# Mutating a nanobody against a DUF3024 domain-containing protein

The target is a DUF3024 domain-containing protein from Bacillota.

Target sequence: MVLNELIRRRVEKLLGDYCENRIPMHVRNKIKLGYGIRGNSVTLFEERKSYQGEEWIKTNIAQFRYNQDDNKWSLYWWRHTGRWYRYEDVKPNSNFEVLLEEVEKDPLCIFWG

Starting nanobody, numbered sequentially along the chain: QVQLVEYGGGSVQAGGYLRLSCVASGSDFDFYNMGWYRQAPGKERELVASILSRGGTKYADSVKGRFTISRDNAKNTVYLQMNSLKPEDTAVYYCAARLGLDREYDYWGQGTQVTVSS

Co-folded model of the target and the binder:
Amino acid sequence: MVLNELIRRRVEKLLGDYCENRIPMHVRNKIKLGYGIRGNSVTLFEERKSYQGEEWIKTNIAQFRYNQDDNKWSLYWWRHTGRWYRYEDVKPNSNFEVLLEEVEKDPLCIFWG
Amino acid sequence: QVQLVEYGGGSVQAGGYLRLSCVASGSDFDFYNMGWYRQAPGKERELVASILSRGGTKYADSVKGRFTISRDNAKNTVYLQMNSLKPEDTAVYYCAARLGLDREYDYWGQGTQVTVSS
């Protein structure tokens, strides 16, 4: 199946919990995390409130792409130039959590920095 | 919403050291990414060091190994320990804070002068 139901439900649980737990309650009126699923791609993003206005500014953080040919996820990072780049320090992995943990640890300071 | 005040600037001989501090007002400090920037006369403002809310650090090549950035969230304070100072480190040093990942700093301090004489 194209991003079958079990995979989708697992991703929604993991990212839902991640987004909910990562942002302390006292700052959620200014910043929050979200995710979107489109086809085989899952995008993690941040939204923050503009200091000068009431508008929310969206910034991409990471993208997880599922390859049906080998049943593995690949990790991408967002460059400020407006393009996704392959994150080479972690190989494609069938376990979505391995890639999410890499994003959280952020050893190269490119996802959160 | 956030005000930043730098302390610890001054004059020192080459080879000396200084410790800058930046005290932030507000309850959100522990979530801000913080940076130290500097600007010498006639030069563009440049990043010296940054520290993420979660502790990751980055340094300009020109200061790596000599400067250390750190933070104390209980005191709403970020520090810059500057060792082995050189005349080329002479500049106004600015503390800056950003909440989001869009690389624009939302808040800036007024700056503190650092002068390193040979």

All structures and binding effects described here come from computation, not from measurement.

Candidate 1. Alanine is put in place of the binder's Leu101, a CDR3 residue that lies against the target's Glu46, Thr59, Ile61 and Trp112 and hydrogen-bonds to Glu46 through its backbone. Predicted affinity is much higher, and this becomes the best design so far. Ala101 keeps the hydrogen bond and the Trp112 contact but no longer reaches Thr59 or Ile61, while the backbone of the binder's Leu99 gains a hydrogen bond to the target's Arg48. Leucine may be too bulky here, with a methyl group letting the loop settle more comfortably against the target's strands.

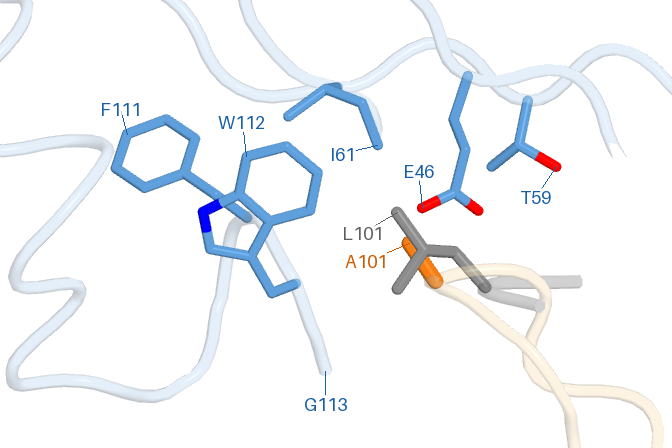
Alanine (orange) in place of the binder's Leu101 (gray), with target residues in blue, including Glu46, Thr59, Ile61 and Trp112. Throughout, dashed lines are the polar contacts of just the one model drawn; a bond that most other predictions lack is treated as absent in the text.

Candidate 2. With Ala101 carried forward, aspartate goes in place of the binder's Lys58, which rests on the target's Cys109 from CDR2. Predicted binding is essentially unchanged, so the mutation is not kept. Asp58 has no lasting contact with the target, and the bond from the binder's Leu99 to the target's Arg48 disappears. Tolerance of a charge reversal suggests that the lysine contributes little.

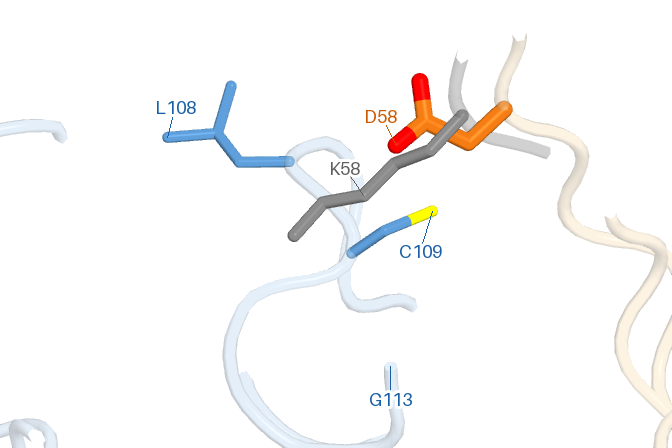
Aspartate in place of Lys58, with the target's Leu108, Cys109 and Gly113.

Candidate 3. Glutamate is tried in place of the binder's Leu99, whose side chain meets the target's Lys30 and whose CDR3 backbone bonds to the target's Arg48. By the model, this candidate is far less likely to bind than the best design so far. No reliable complex emerges, so its contacts cannot be read. A carboxylate might seem a good partner for lysine, but the leucine probably uses the hydrocarbon stem of that side chain, where a charge would be costly to bury.

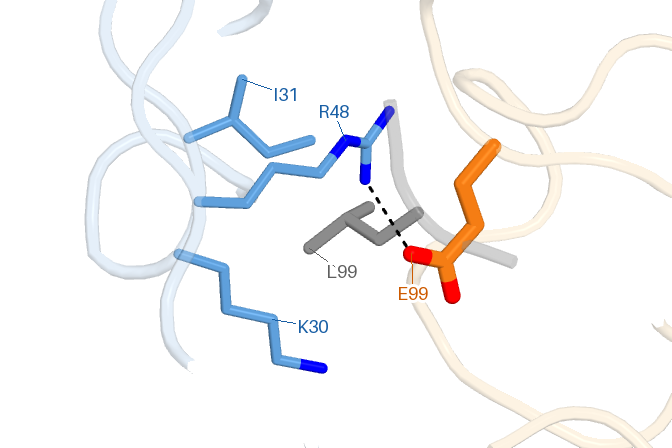
Glutamate in place of Leu99, with the target's Lys30, Ile31 and Arg48.

Candidate 4. In CDR1, tyrosine stands in place of the binder's Phe31, whose ring sits on the target's Pro24, Val27 and Ile31. Predicted affinity holds level, and phenylalanine stays. Tyr31 retains these contacts, also touches the target's Ile23 and forms a hydrogen bond to its Arg22. The new bond may only repay the cost of drawing a hydroxyl group out of water.

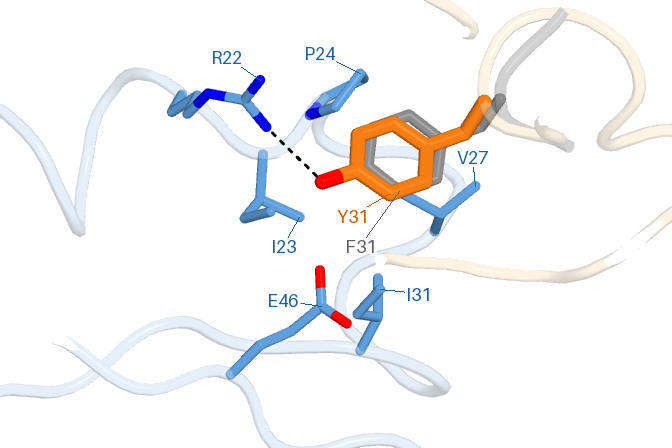
Tyrosine in place of Phe31, with the target's Arg22, Ile23, Pro24, Val27 and Ile31.

Candidate 5. The mutation is aspartate in place of the binder's Arg54. This CDR2 arginine forms a salt bridge with the target's Glu104 and leans on the target's Arg22 despite their like charges. Predicted binding is weaker. Asp54 holds on to neither helical residue, and the binder's Leu52 and Leu99 lose their respective links to the target's Trp112 and Arg48. Aspartate is probably too short to pair with Arg22, and it has the wrong charge for Glu104.

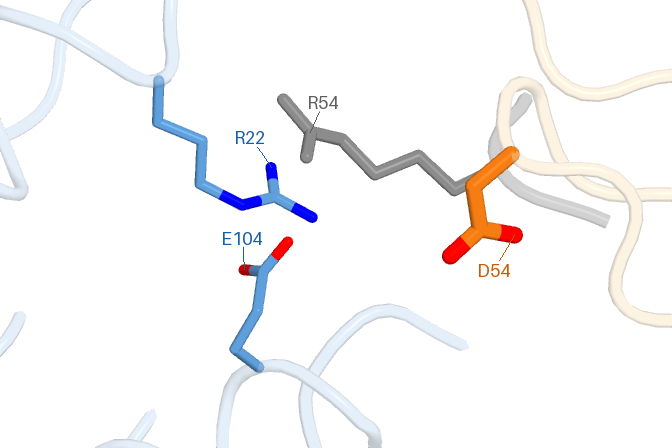
Aspartate in place of Arg54, with the target's Arg22 and Glu104.

Candidate 6. Glutamate is introduced in place of the binder's Gly56, a CDR2 residue that only grazes the target's Cys109. The model finds it about as likely to bind as the best design so far, which is retained. Glu56 makes fuller contact with Cys109, but the binder's Arg54 comes away from the target's Arg22, and the bond from the binder's Leu99 to the target's Arg48 is lost. There seems to be room for a side chain here, with no net reward for filling it.

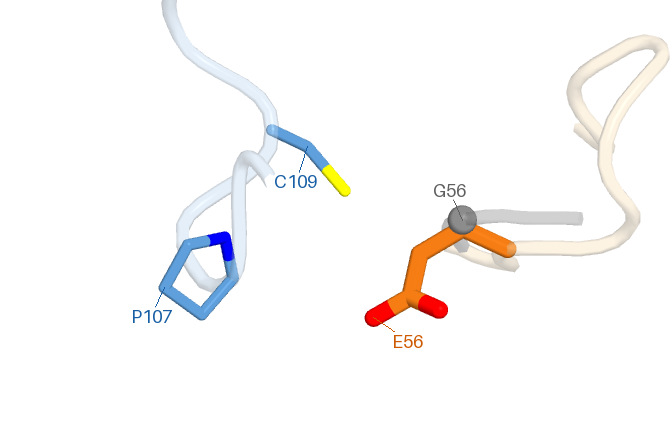
Glutamate in place of Gly56, with the target's Pro107 and Cys109.

Candidate 7. This candidate has glutamine in place of the binder's Leu99, the residue that contacts the target's Lys30 and makes a backbone bond to its Arg48. Predicted affinity decreases. Gln99 merely brushes the target's Val27, Lys30 and Ile31. The neutral amide does less harm than glutamate, but it appears to be a poor substitute for leucine on this largely hydrocarbon surface.

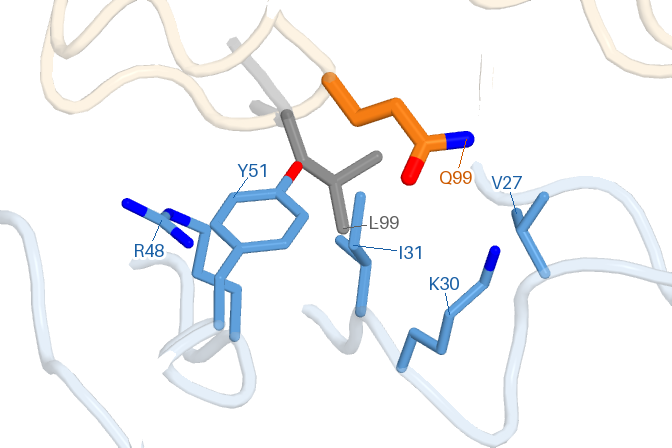
Glutamine in place of Leu99, with the target's Val27, Lys30, Ile31, Arg48 and Tyr51.

Candidate 8. Arginine is set in place of the binder's Leu99, again altering the residue that meets the target's Lys30 and Arg48. Predicted binding is much weaker than for the best design so far. The model cannot place the nanobody with any certainty. Repulsion from the basic target residues may contribute, but glutamate fares badly too, so the simpler inference is that this site favors a nonpolar side chain and resists either charge.

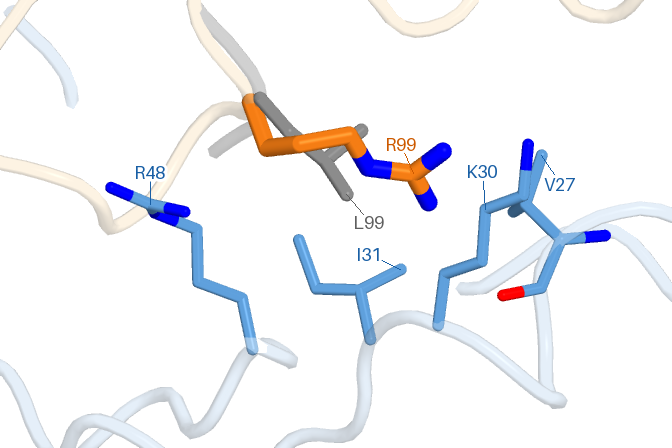
Arginine in place of Leu99, overlaid on the earlier design's pose, with the target's Val27, Lys30, Ile31 and Arg48.

Candidate 9. Asparagine goes in place of the binder's Lys58, the CDR2 residue lying on the target's Cys109. There is no appreciable change in predicted affinity, and lysine remains. Asn58 just skims Cys109, and the bond between the binder's Leu99 and the target's Arg48 again drops out. Positive, negative and neutral residues all perform alike here, which suggests a peripheral position.

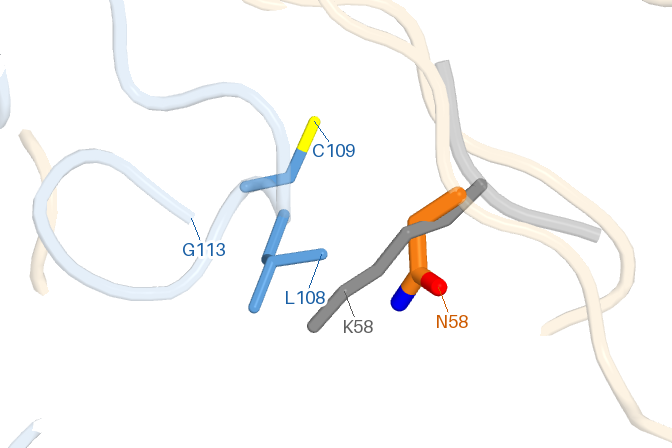
Asparagine in place of Lys58, with the target's Leu108, Cys109 and Gly113.

Candidate 10. Next door in CDR2, arginine is tried in place of the binder's Thr57, which has only glancing contact with the target's Cys109. Predicted binding is comparable, and the mutation is set aside. Arg57 touches Cys109 just as lightly, so its extra length and charge probably end up in solvent.

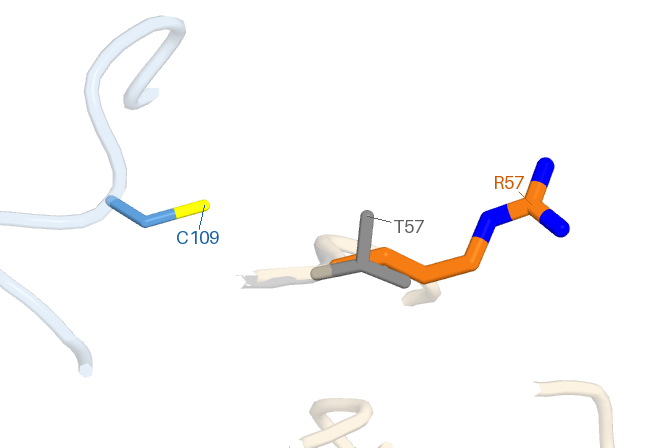
Arginine in place of Thr57, with the target's Cys109.

Candidate 11. Aspartate is put in place of the binder's Ser27, a CDR1 residue with no persistent target contact. The candidate is neither more nor less likely to bind, by the model, and serine stays. Asp27 also remains clear of the target, although the binder's neighboring Asp28 picks up a hydrogen bond to the target's His26. That bond, probably exposed to water, brings no evident advantage.

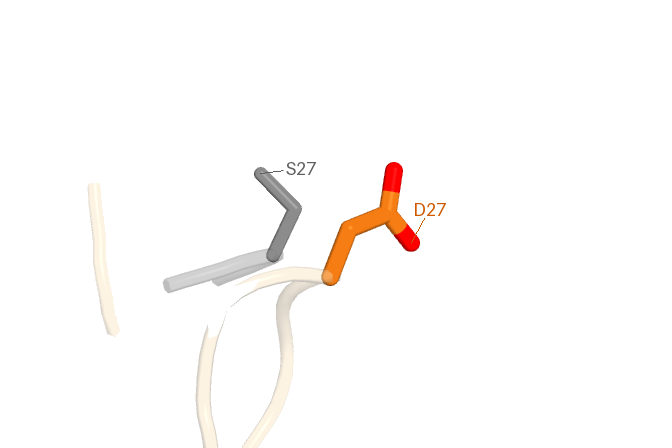
Aspartate in place of Ser27, with no target residue near enough to be drawn.

Candidate 12. In CDR3, isoleucine stands in place of the binder's Asp102, which lies along the target's Arg48 and forms a salt bridge with it. Predicted affinity is lower. Ile102 touches the target's Glu46 and Arg48 but cannot pair with either charge. Contacts also change farther away: despite some gains, the binder's Asp28 loses its salt bridge to the target's Lys30, and the binder's Phe31 leaves the target's Val27 and Ile31. A branched hydrophobic residue may suit this charged spot poorly enough to disturb the fit of CDR1.

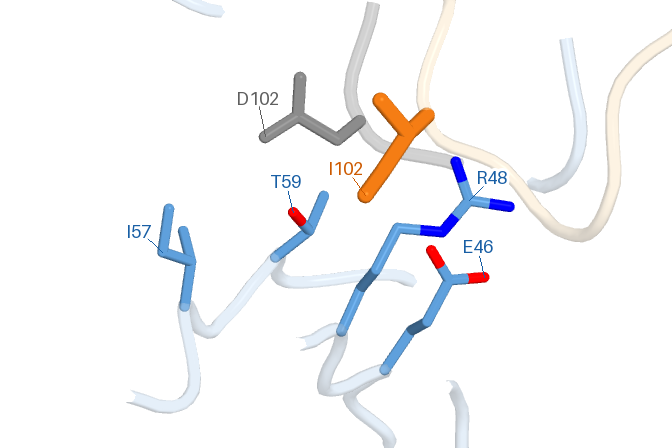
Isoleucine in place of Asp102, with the target's Glu46, Arg48, Ile57 and Thr59.

Candidate 13. Asparagine is used in place of the binder's Asp102, the salt-bridge partner of the target's Arg48. Predicted binding is on a par with the best design so far, so aspartate is kept. Asn102 still lies along Arg48, without the salt bridge, and the CDR1 contacts lost with isoleucine survive. Taken together, the two mutations suggest that a small polar side chain matters more here than a negative charge.

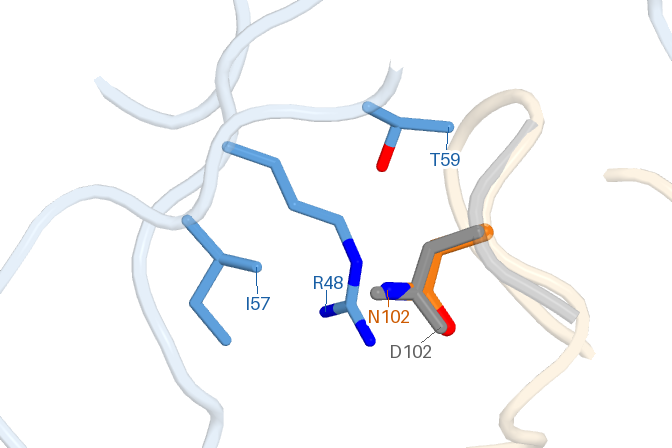
Asparagine in place of Asp102, with the target's Arg48, Ile57 and Thr59.

Candidate 14. The mutation is alanine in place of the binder's Arg103, which reaches from CDR3 to the target's terminal Gly113. Predicted affinity stays about the same, and the mutation is not adopted. Ala103 makes no regular contact with the target, and the bond from the binder's Leu99 to the target's Arg48 is absent. Neither that bond nor the long arginine side chain appears essential.

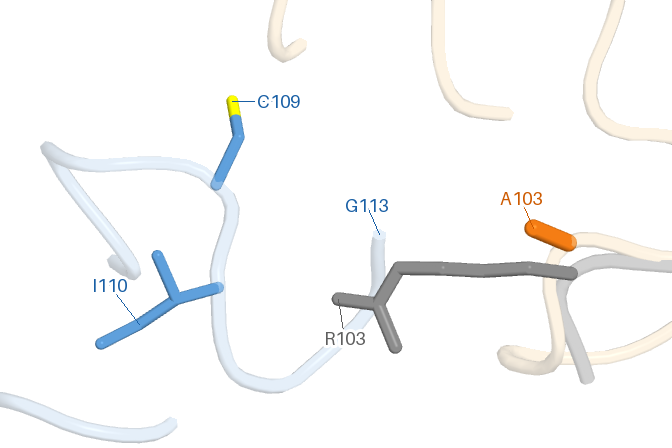
Alanine in place of Arg103, with the target's Cys109, Ile110 and Gly113.

Candidate 15. Arginine is introduced in place of the binder's Gly100, where CDR3 passes lightly over the target's Ile31, Glu46 and Trp112. Predicted affinity decreases sharply. No dependable binding arrangement is found. The glycine's sparse contacts may reflect a close approach of the backbone that leaves no room for a large side chain, or the loop may need a conformation that glycine adopts most easily.

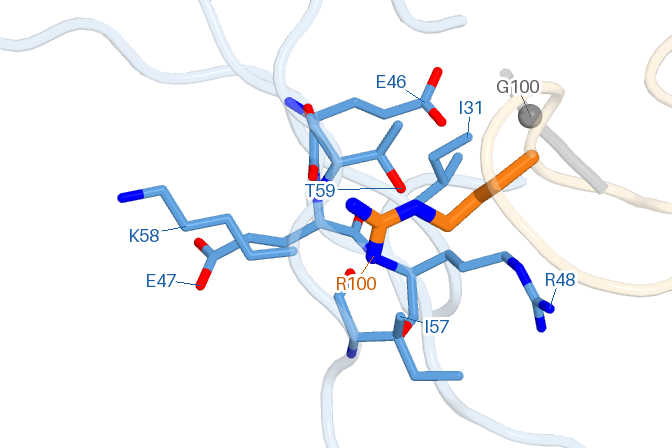
Arginine in place of Gly100, overlaid on the earlier design's pose, with target residues including Ile31, Glu46, Arg48 and Thr59.

Candidate 16. Serine goes in place of the binder's Asp106, a CDR3 residue that forms a salt bridge with the target's Arg48 and rests against its Tyr51. The model shows little difference in the likelihood of binding, and the best design so far stands. Ser106 keeps the Tyr51 contact, while the binder's Leu99 loses its bond to Arg48. The binder's Glu104 now pairs with Arg48, touches Tyr51 and bonds to that tyrosine through its backbone, which may compensate for the missing aspartate.

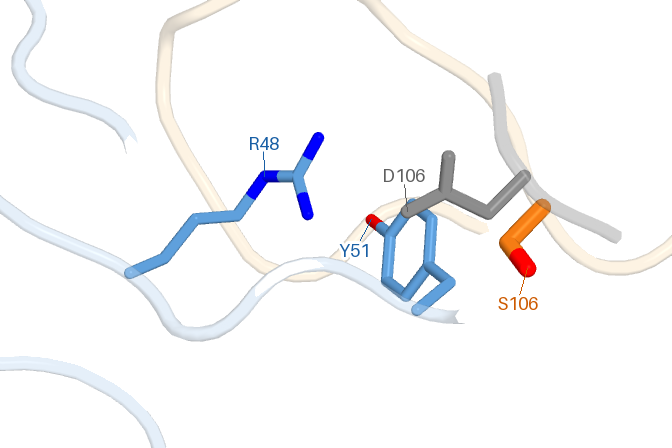
Serine in place of the binder's Asp106, with the target's Arg48 and Tyr51.

Candidate 17. Arginine is tried in place of the binder's Asp28, which touches the target's Val27 from CDR1 and forms a salt bridge with its Lys30. Predicted binding is much as before, and aspartate remains. The nanobody shifts, leaving Arg28 in faint contact with the target's Pro24 and drawing the binder's Phe31 off the target's Val27 and Ile31. Meanwhile the binder's Arg54 gains a salt bridge to the target's Glu101, and the binder's Leu52 trades the target's Gly113 for its Asp106. Gains in CDR2 may offset the losses in CDR1.

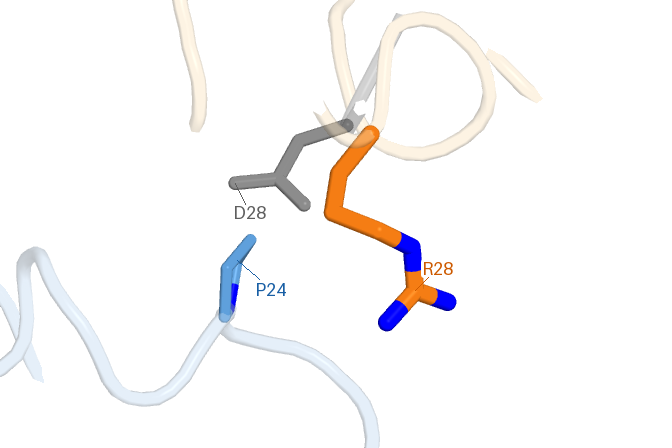
Arginine in place of Asp28, with the old binder overlaid on the new pose and the target's Pro24 shown.

Candidate 18. Alanine is put in place of the binder's Asp106, the residue that pairs with the target's Arg48 and adjoins its Tyr51. Predicted affinity increases greatly, making this the best design so far. Ala106 stays against Tyr51, and the binder's Leu99 now touches that tyrosine and bonds to it through the backbone instead of to Arg48. The binder's Asp102 also moves near the like charge of the target's Glu46, evidently a tolerable cost. Serine removes the same charge without benefit, so the gain probably depends on a small nonpolar group beside the aromatic ring, which may help CDR3 close around it.

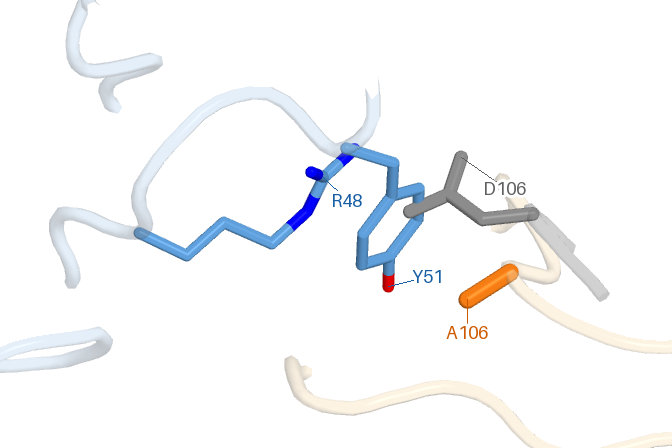
Alanine in place of the binder's Asp106, with the target's Arg48 and Tyr51.

Candidate 19. With Ala101 and Ala106 both carried forward, leucine stands in place of the binder's Phe31, which now covers the target's Ile23, Pro24, Val27 and Ile31. Predicted affinity is similar, and phenylalanine is retained. Leu31 reaches only Pro24 and Val27. The binder's Asp28 and Leu99 lose contacts, while its Leu52 and Arg54 gain contacts with the target's Cys109 and Glu104, respectively. Since tyrosine is also tolerated, this patch seems to accept a range of sizable hydrophobic side chains.

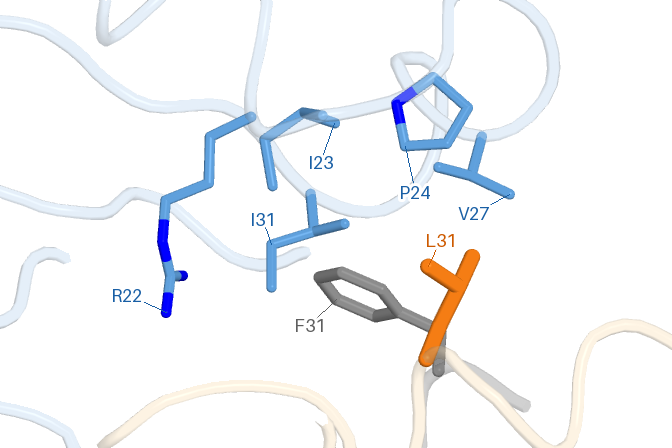
Leucine in place of Phe31, with the target's Arg22, Ile23, Pro24, Val27 and Ile31.

The best design overall is candidate 18, with alanine in place of both Leu101 and Asp106. Its predicted binding is much stronger than that of the starting nanobody, and its interface is modelled with confidence.

Final sequence: QVQLVEYGGGSVQAGGYLRLSCVASGSDFDFYNMGWYRQAPGKERELVASILSRGGTKYADSVKGRFTISRDNAKNTVYLQMNSLKPEDTAVYYCAARLGADREYAYWGQGTQVTVSS

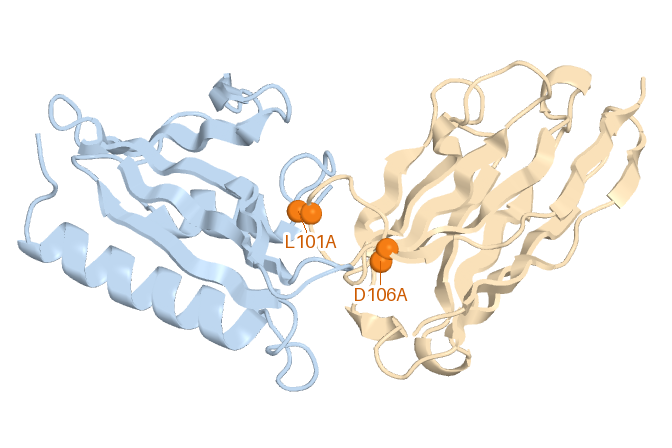
The whole final complex, with the target in pale blue, the binder in pale orange and the side chains that differ from the start as orange spheres.

The predictions favor a binder whose CDR3 fits closely, using mostly small or nonpolar side chains. They favor leucine at binder position 99, against the target's Lys30, Ile31 and Tyr51, followed by glycine at 100. Alanine suits position 101, beside the target's Glu46 and Trp112, and position 106, beside its Tyr51. Binder position 102 does best with a small polar residue, aspartate or asparagine, next to the target's Arg48, which also pairs with the binder's Glu104 in the final model.

Outside CDR3, the predictions favor keeping the binder's Arg54 within reach of the target's Glu104, and they accept phenylalanine, tyrosine or leucine at binder position 31, on the patch around the target's Pro24 and Val27. The binder's Leu52 and Arg98 contact the end of the target chain but are untested, while positions 27, 28, 56 to 58 and 103 tolerate the mutations tried. The choices to avoid, by the model, are polar or charged residues at binder position 99, bulk at 100 or 101, isoleucine at 102, and aspartate at 54 or 106.